Substitutions in a nanobody directed at a YdcH family protein

The target is a YdcH family protein from Thaumasiovibrio.

Target sequence: MLGEKHDLVTDFPHFSERIAEMRQQNADFKEMSQQYDDLDKQIRVLELNDSPISDMAFNRLKKHRAHLKDRLYHMLTH

Starting nanobody, numbered sequentially along the chain: QVQLVESGGGLVQAEGSLRLSCLVSGDYSEDAYMGWYRQAPGKQREFVARILMDFLATYADSVRGRFTISKDNSKKTLYLQMGSLQPEDTAVYYCRLDEDPAYWGQGTQVTVSS

Modelled complex:
């Protein structure tokens, strides 16, 4: 069973309307938000798989998710 | 300065294959997303595939199972292997490096004849 969903709207519930607005108005935001949501799902799927992936590679994915989240938050508050 | 140069497009018959290349010049983060996008005449540019850290690939539903994205960091080259091509795959294909700001190539035309 997949872990708790952390897509952009779930992580920033107070910004749901601004996220929708930004996705229509800013192509870079739209792309980055889709990357974030896709990466979150891929990380949750990897947590369930028996397929080998190194702890180092997995930690790099989680760091990138955090980086995307920070960039998206910065764009939402400006 | 980063520049992206696509190559490998052309005319191909339906069910055929092509391999697109995107050469990156300049310094870039190997942890950045790179991807392929396409734009058919009269349509908006759409996502095709993206890859993170040369191994984590994501595909649009319309190409999953037919296209394969890969990256060779030693050659600074992003690839898109396109198989089972159909006329609806006809478009200009663009390479994107997702840094801040994002970089785009000039595009390469792919035309699939029926």
């Amino acid at each position: 069973m997949l872990g708790e969903k952390h897509d952009l709207v779930t992580d920033f519930p107070h910004f749901s309307e601004r996220i929708a607005e930004m996705r229509q108005q800013n192509a870079d935001f739209k792309e980055m938000s889709q990357q974030y949501d896709d990466l979150d799902k891929q990380i949750r799927v990897l947590e369930l798989n028996d397929s080998p992936i190194s702890d180092m590679a997995f930690n790099r994915l989680k760091k990138h998710r955090a980086h995307l989240k920070d960039r998206l938050y910065h764009m939402l508050t400006h | 300065q980063v520049q992206l140069v696509e190559s490998g497009g052309g005319l191909v018959q339906a069910e055929g294959s092509l391999r697109l290349s995107c050469l990156v010049s300049g310094d870039y983060s190997e942890d950045a997303y790179m991807g392929w996008y396409r734009q058919a005449p009269g349509k908006q540019r759409e996502f095709v595939a993206r890859i993170l850290m040369d191994f984590l690939a994501t595909y649009a539903d319309s190409v999953r199972g037919r296209f394969t994205i890969s990256k060779d960091n030693s050659k600074k080259t992003l690839y898109l292997q396109m198989g089972s091509l159909q006329p609806e795959d006809t478009a200009v294909y663009y390479c994107r490096l997702d840094e801040d700001p994002a970089y785009w190539g000039q595009g390469t035309q792919v035309t699939v004849s029926s």

All structures and binding effects described here are computed predictions, not measurements.

The first design makes the substitution Y33W in CDR1 of the binder, where the tyrosine packs against target residues Q35 and H64. The model estimates that Y33W diminishes binding. It finds no reliable pose for the variant, so new contacts cannot be assigned, but the larger indole ring may fit poorly in the space tyrosine fills. The starting design remains the parent, the best design so far and the basis for the next.

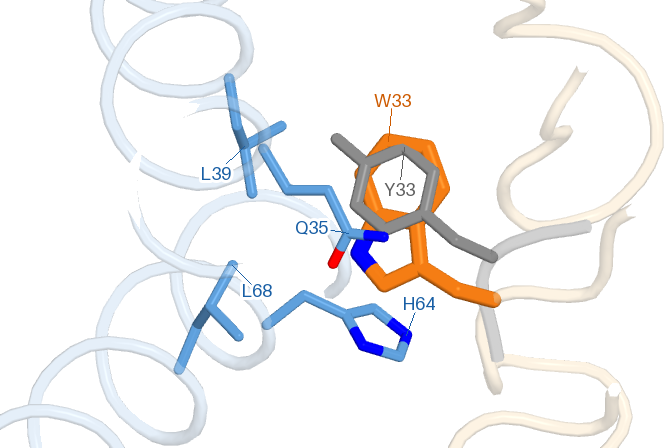
Y33W beside target Q35, L39, H64 and L68, with the old side chain in gray, the new one in orange and target residues in blue. Throughout, dashed lines are the polar contacts of just the one model drawn; some don't hold up in repeat predictions, and the text doesn't count them.

The next design is L56Q+R96K+D98T. In CDR2, L56 rests against target Q42 and L61. In CDR3, R96 forms a salt bridge with target D28 and lies against E31, while D98 hydrogen-bonds to target Q35 but sits near the like-charged E31. The predicted effect on binding is a probable impairment. The pose is uncertain, and the lost hydrophobic surface at 56, the shorter cation at 96 and the change at 98 cannot be judged separately.

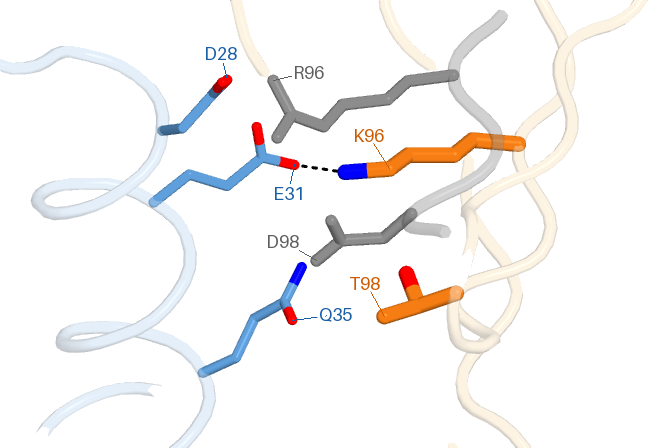
R96K and D98T with target D28, E31 and Q35.

F55A removes a CDR2 aromatic ring that lies against target I53 and L61. In this variant, the binder's hold on the target is predicted to be weaker. No dependable pose emerges. A methyl group is probably too small to cover the hydrophobic patch that the ring occupies.

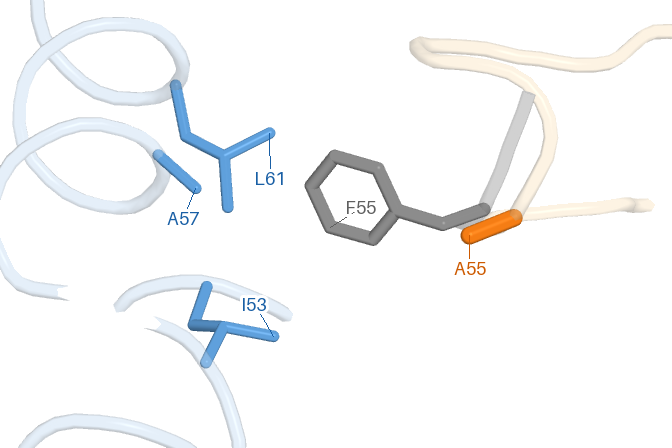
F55A with target I53, A57 and L61.

Y33R replaces the ring between target Q35 and H64 with a long, positively charged side chain. As far as binding goes, Y33R is expected to be detrimental. The model cannot place the variant with confidence. Since tryptophan also fares poorly, this site may depend on the particular size and shape of tyrosine.

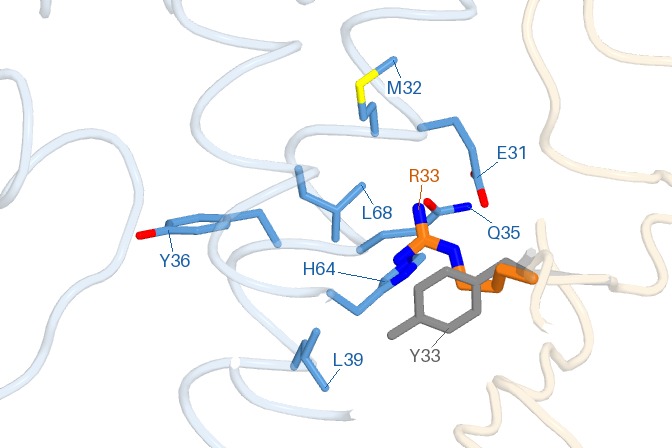
Y33R laid onto the parent's pose, near target residues including Q35, L39 and H64.

A32V+T58K+P101G changes one residue in each CDR. Binder A32 and P101 have no consistent contact with the target, and T58 hydrogen-bonds to target Q42. The model estimates that the combination boosts binding, and it becomes the parent. K58 now lies against target D38 and forms a salt bridge with it, while V32 grazes target H64 and G101 grazes R71. Pairing a lysine with an exposed carboxylate is a plausible source of the gain, although the other substitutions may contribute by altering their loops.

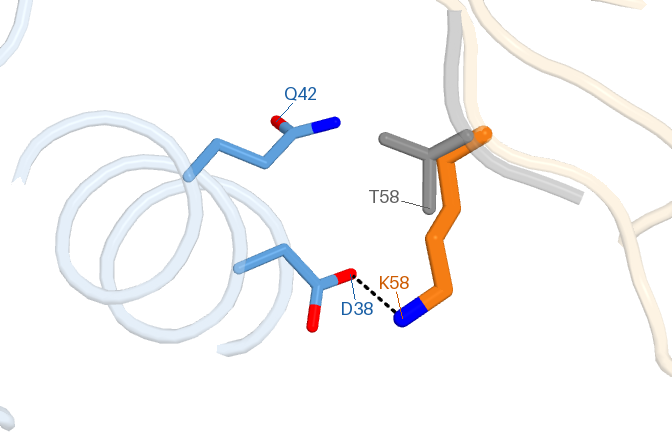
T58K with target D38 and Q42.

Y33S+R50G+D100Y follows. Besides replacing the tyrosine at target Q35 and H64, it removes R50 of CDR2, which forms salt bridges with target E31 and D38 and packs against Q35. D100, in CDR3, only brushes target R71. The computed result is a probable severe impairment of binding, with no trustworthy pose. Replacing two large interface residues with small ones would be expected to leave a gap and deprive the acidic target residues of a partner, but no single substitution can be blamed.

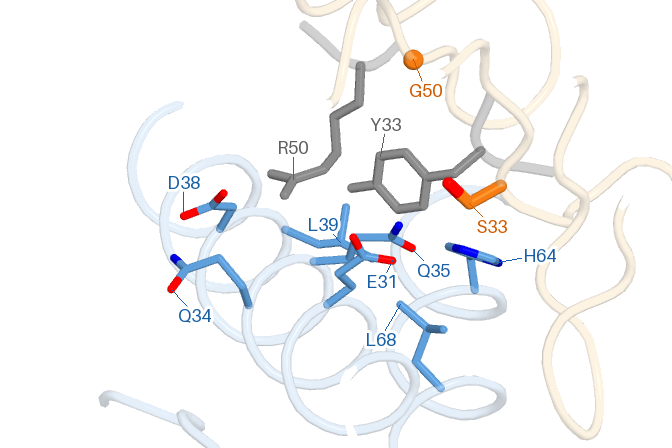
Y33S and R50G with target residues including E31, Q35, D38 and H64.

R96Y exchanges the arginine that pairs with target D28 and lies along E31 for a neutral aromatic residue. The variant's hold on the target is predicted to be much weaker. Its pose is unresolved. In this parent, tyrosine may be unable to make up for the lost salt bridge to D28.

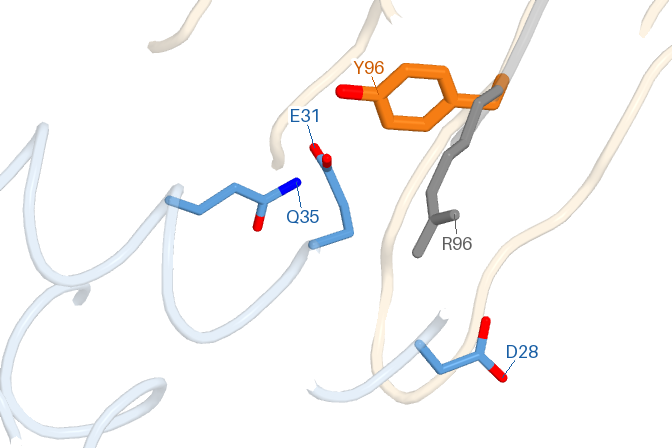
R96Y with target D28, E31 and Q35.

F55I+L56V+A102I introduces branched aliphatic side chains. In the current parent, F55 covers target I53, A57 and L61, L56 contacts target Q42 and L61, and A102 of CDR3 is just within reach of target D28. For binding, the combination is predicted to be detrimental. I55 keeps only the contact with I53, V56 retains leucine's partners, and I102 packs against D28. Binder M53 gains contact with target A57, while the backbone of binder A57 loses its hydrogen bond to target Q42. The losses appear to outweigh the added packing in this setting.

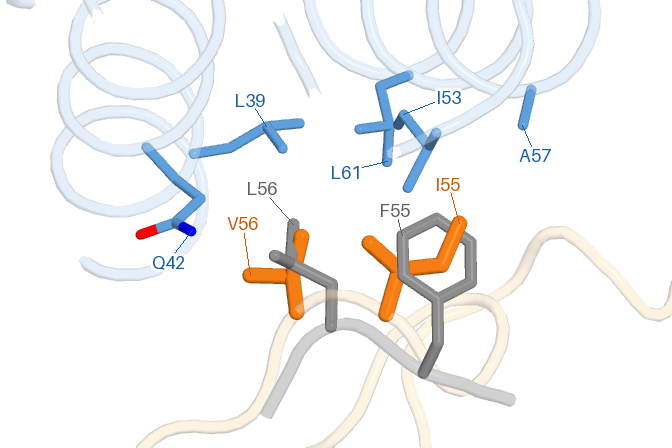
F55I and L56V with target L39, Q42, I53, A57 and L61.

Y33K+F55S+A57V replaces both the ring at target Q35 and H64 and the ring on the patch around target I53 and L61. It also enlarges binder A57, whose backbone hydrogen-bonds to target Q42. The model estimates that these substitutions greatly diminish binding, and it offers no reliable pose. Stripping both aromatic surfaces is a likely cause, consistent with the single substitutions at 33 and 55, and the result says little about valine at 57.

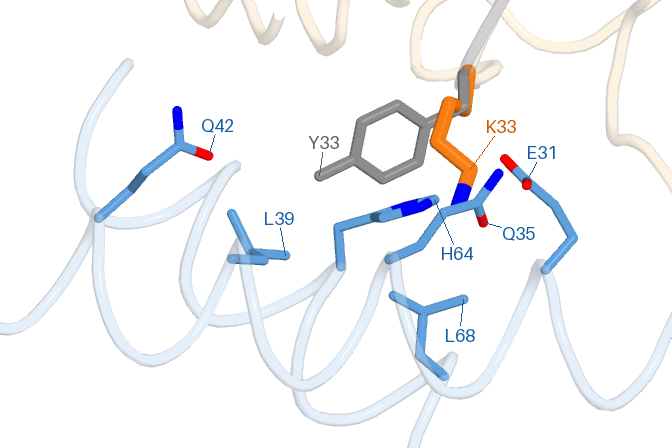
Y33K laid onto the parent's pose, near target residues including E31, Q35 and H64.

D98E+E99W+G101S is confined to CDR3. D98 hydrogen-bonds to target Q35 close to E31, and both E99 and G101 make only glancing contact with target R71. The prediction for binding is again a probable severe impairment. Without a credible pose, the reason is unclear. A longer acid near E31, a bulky tryptophan and the loss of glycine's flexibility could each disturb the loop.

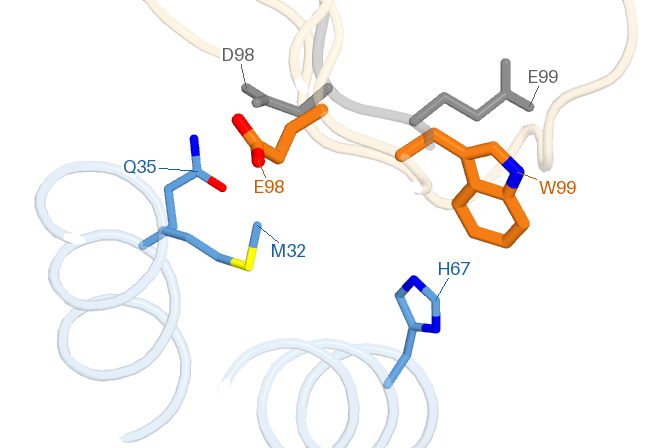
D98E and E99W with target M32, Q35 and H67.

F55I+R96Y+A102I regroups substitutions already seen. It changes the ring on target I53, A57 and L61, the arginine paired with target D28, and the alanine at the edge of D28. In this variant, the binder's hold is predicted to be stronger, and the design becomes the parent. Y96 packs against target E31 and hydrogen-bonds to it, I102 contacts both D28 and E31, and I55 only brushes target I53.

Neighboring contacts change too. Binder D98 gives up its hydrogen bond to target Q35, escapes the like charge of E31 and forms a salt bridge with target R71, while binder D100 gains a hydrogen bond to target H67. Binder M53 picks up target A57, and the backbone bond to target Q42 is lost. R96Y is unfavorable alone, so its effect evidently depends on its companions. One possibility is that I102 takes over the surface at D28, letting tyrosine settle against E31 and CDR3 find better charge partners.

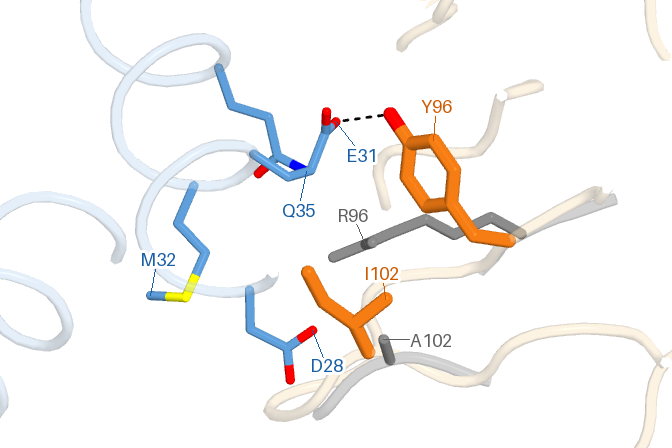
R96Y and A102I with target D28, E31, M32 and Q35.

L56V now shortens the leucine lying against target Q42 and L61 in the new parent. As far as binding goes, it is predicted to be beneficial, and it is carried forward. Valine keeps the same partners, and binder I55 now reaches target L61, although binder K58 loses its salt bridge to target D38 and binder M53 loses contact with target A57. The smaller side chain may let its neighbor settle onto the hydrophobic patch. This design differs from the unfavorable F55I+L56V+A102I variant only by R96Y, which shows that tyrosine is favored at 96 in this background.

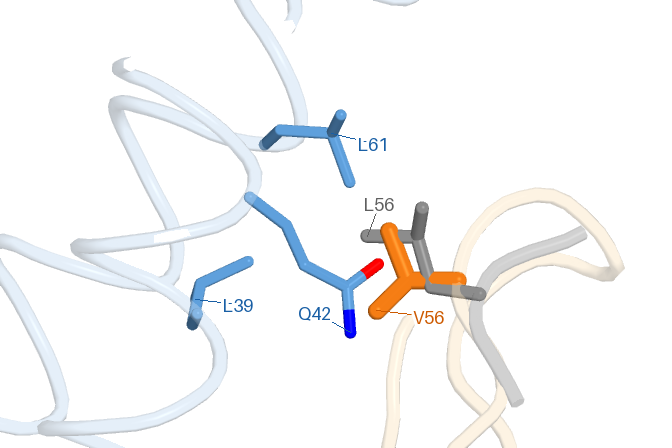
L56V with target L39, Q42 and L61.

L52Q puts an amide in place of the CDR2 leucine that sits among target L39, L61 and H64. The model estimates that L52Q sharply diminishes binding, and no convincing pose is found. Glutamine is close to leucine in size, but burying its polar end against target leucines probably costs hydrogen bonds to water that the site cannot replace.

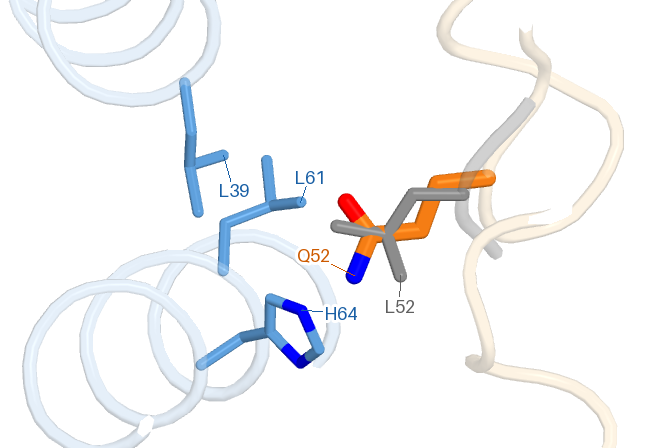
L52Q with target L39, L61 and H64.

A57I enlarges a binder CDR2 residue that by now has only marginal contact with target Q42. The computed effect on binding is a probable improvement, and the variant becomes the parent. The isoleucine itself makes no persistent contact with the target. Instead, binder V56 gains packing against target D38 and L39, and binder M53 regains target A57. The benefit therefore seems indirect, perhaps arising because a β-branched residue steadies this stretch of CDR2.

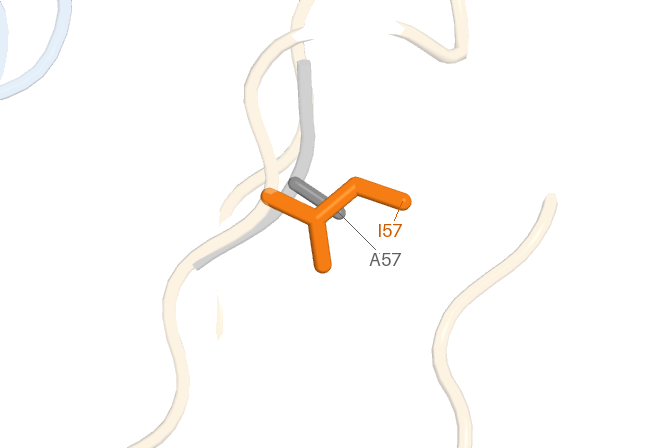
A57I, with no target residue near enough to be drawn.

Y33E+L52R+I55R places charges at three packing positions. Y33 lies against target Q35 and H64 and now also hydrogen-bonds to the Q35 backbone, L52 contacts target L39, L61 and H64, and I55 contacts target I53 and L61. The variant's hold on the target is predicted to be far weaker, and its pose cannot be established. The individual effects are inseparable, but burying charged groups on a largely nonpolar surface is likely to be costly.

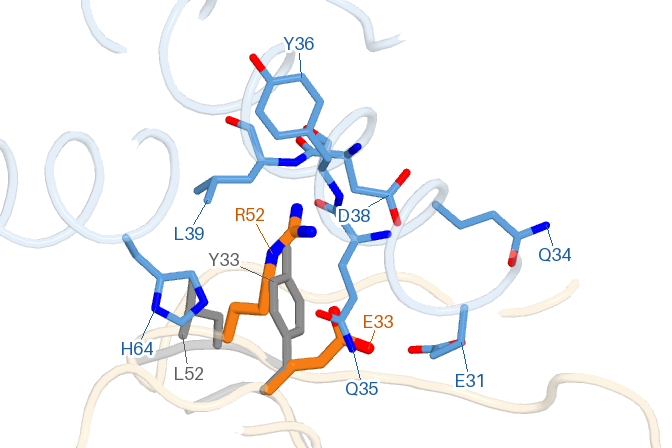
Y33E and L52R laid onto the parent's pose, near target residues including Q35, D38, L39 and H64.

L52Q is next made in the parent that carries I57, where the leucine still packs against target L39, L61 and H64. For binding, the substitution is predicted to be detrimental, though less so than before. This time a pose is available, and it shows Q52 making only light contact with those residues, while binder I55 gains contact with target Q42. The loosened packing supports the inference that position 52 needs a hydrophobic side chain.

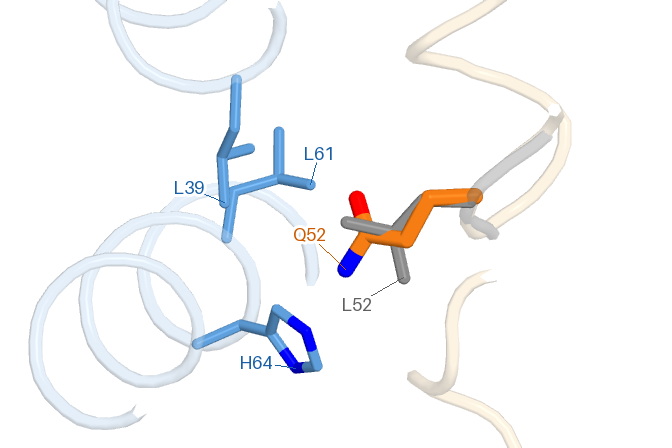
L52Q in the parent carrying I57, with target L39, L61 and H64.

The best design overall is the one produced by A57I, which carries A32V+F55I+L56V+A57I+T58K+R96Y+P101G+A102I relative to the start. It is predicted to bind far better than the starting nanobody, although the modelled interface is only moderately certain.

Final sequence: QVQLVESGGGLVQAEGSLRLSCLVSGDYSEDVYMGWYRQAPGKQREFVARILMDIVIKYADSVRGRFTISKDNSKKTLYLQMGSLQPEDTAVYYCYLDEDGIYWGQGTQVTVSS

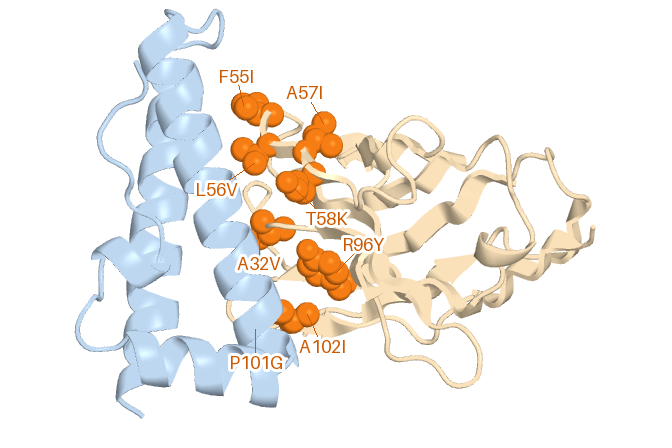
The final complex, with the target in pale blue, the binder in pale orange and side chains that differ from the start as orange spheres.

On this largely helical site, the predictions favor a hydrophobic CDR2 surface over target L39, I53, A57 and L61. The binder supplies it with leucine at 52, methionine at 53, a sizable nonpolar residue at 55 and a compact valine at 56, helped indirectly by isoleucine at 57. Beside this patch, tyrosine is preferred at binder position 33, against target Q35 and H64.

Around that core, the favored design matches the target's charges and hydrogen-bonding groups. Binder R50 pairs with target E31 and D38, framework Y37 hydrogen-bonds to E31, and K58 rests against D38 without keeping its salt bridge. Binder D31 pairs with target R60, while D98 and D100 pair with target R71, with D100 also bonding to H67. Most of these are not varied alone, so their individual worth is uncertain. Near target D28 and E31, tyrosine at binder position 96 is favored in the company of I102 and I55, and disfavored when introduced alone.

The predictions argue against replacing binder Y33, putting a polar residue at 52, reducing 55 to a small side chain or introducing charges into the hydrophobic core. They also favor judging CDR2 and CDR3 substitutions in combination, since the same residue can help in one parent and hurt in another.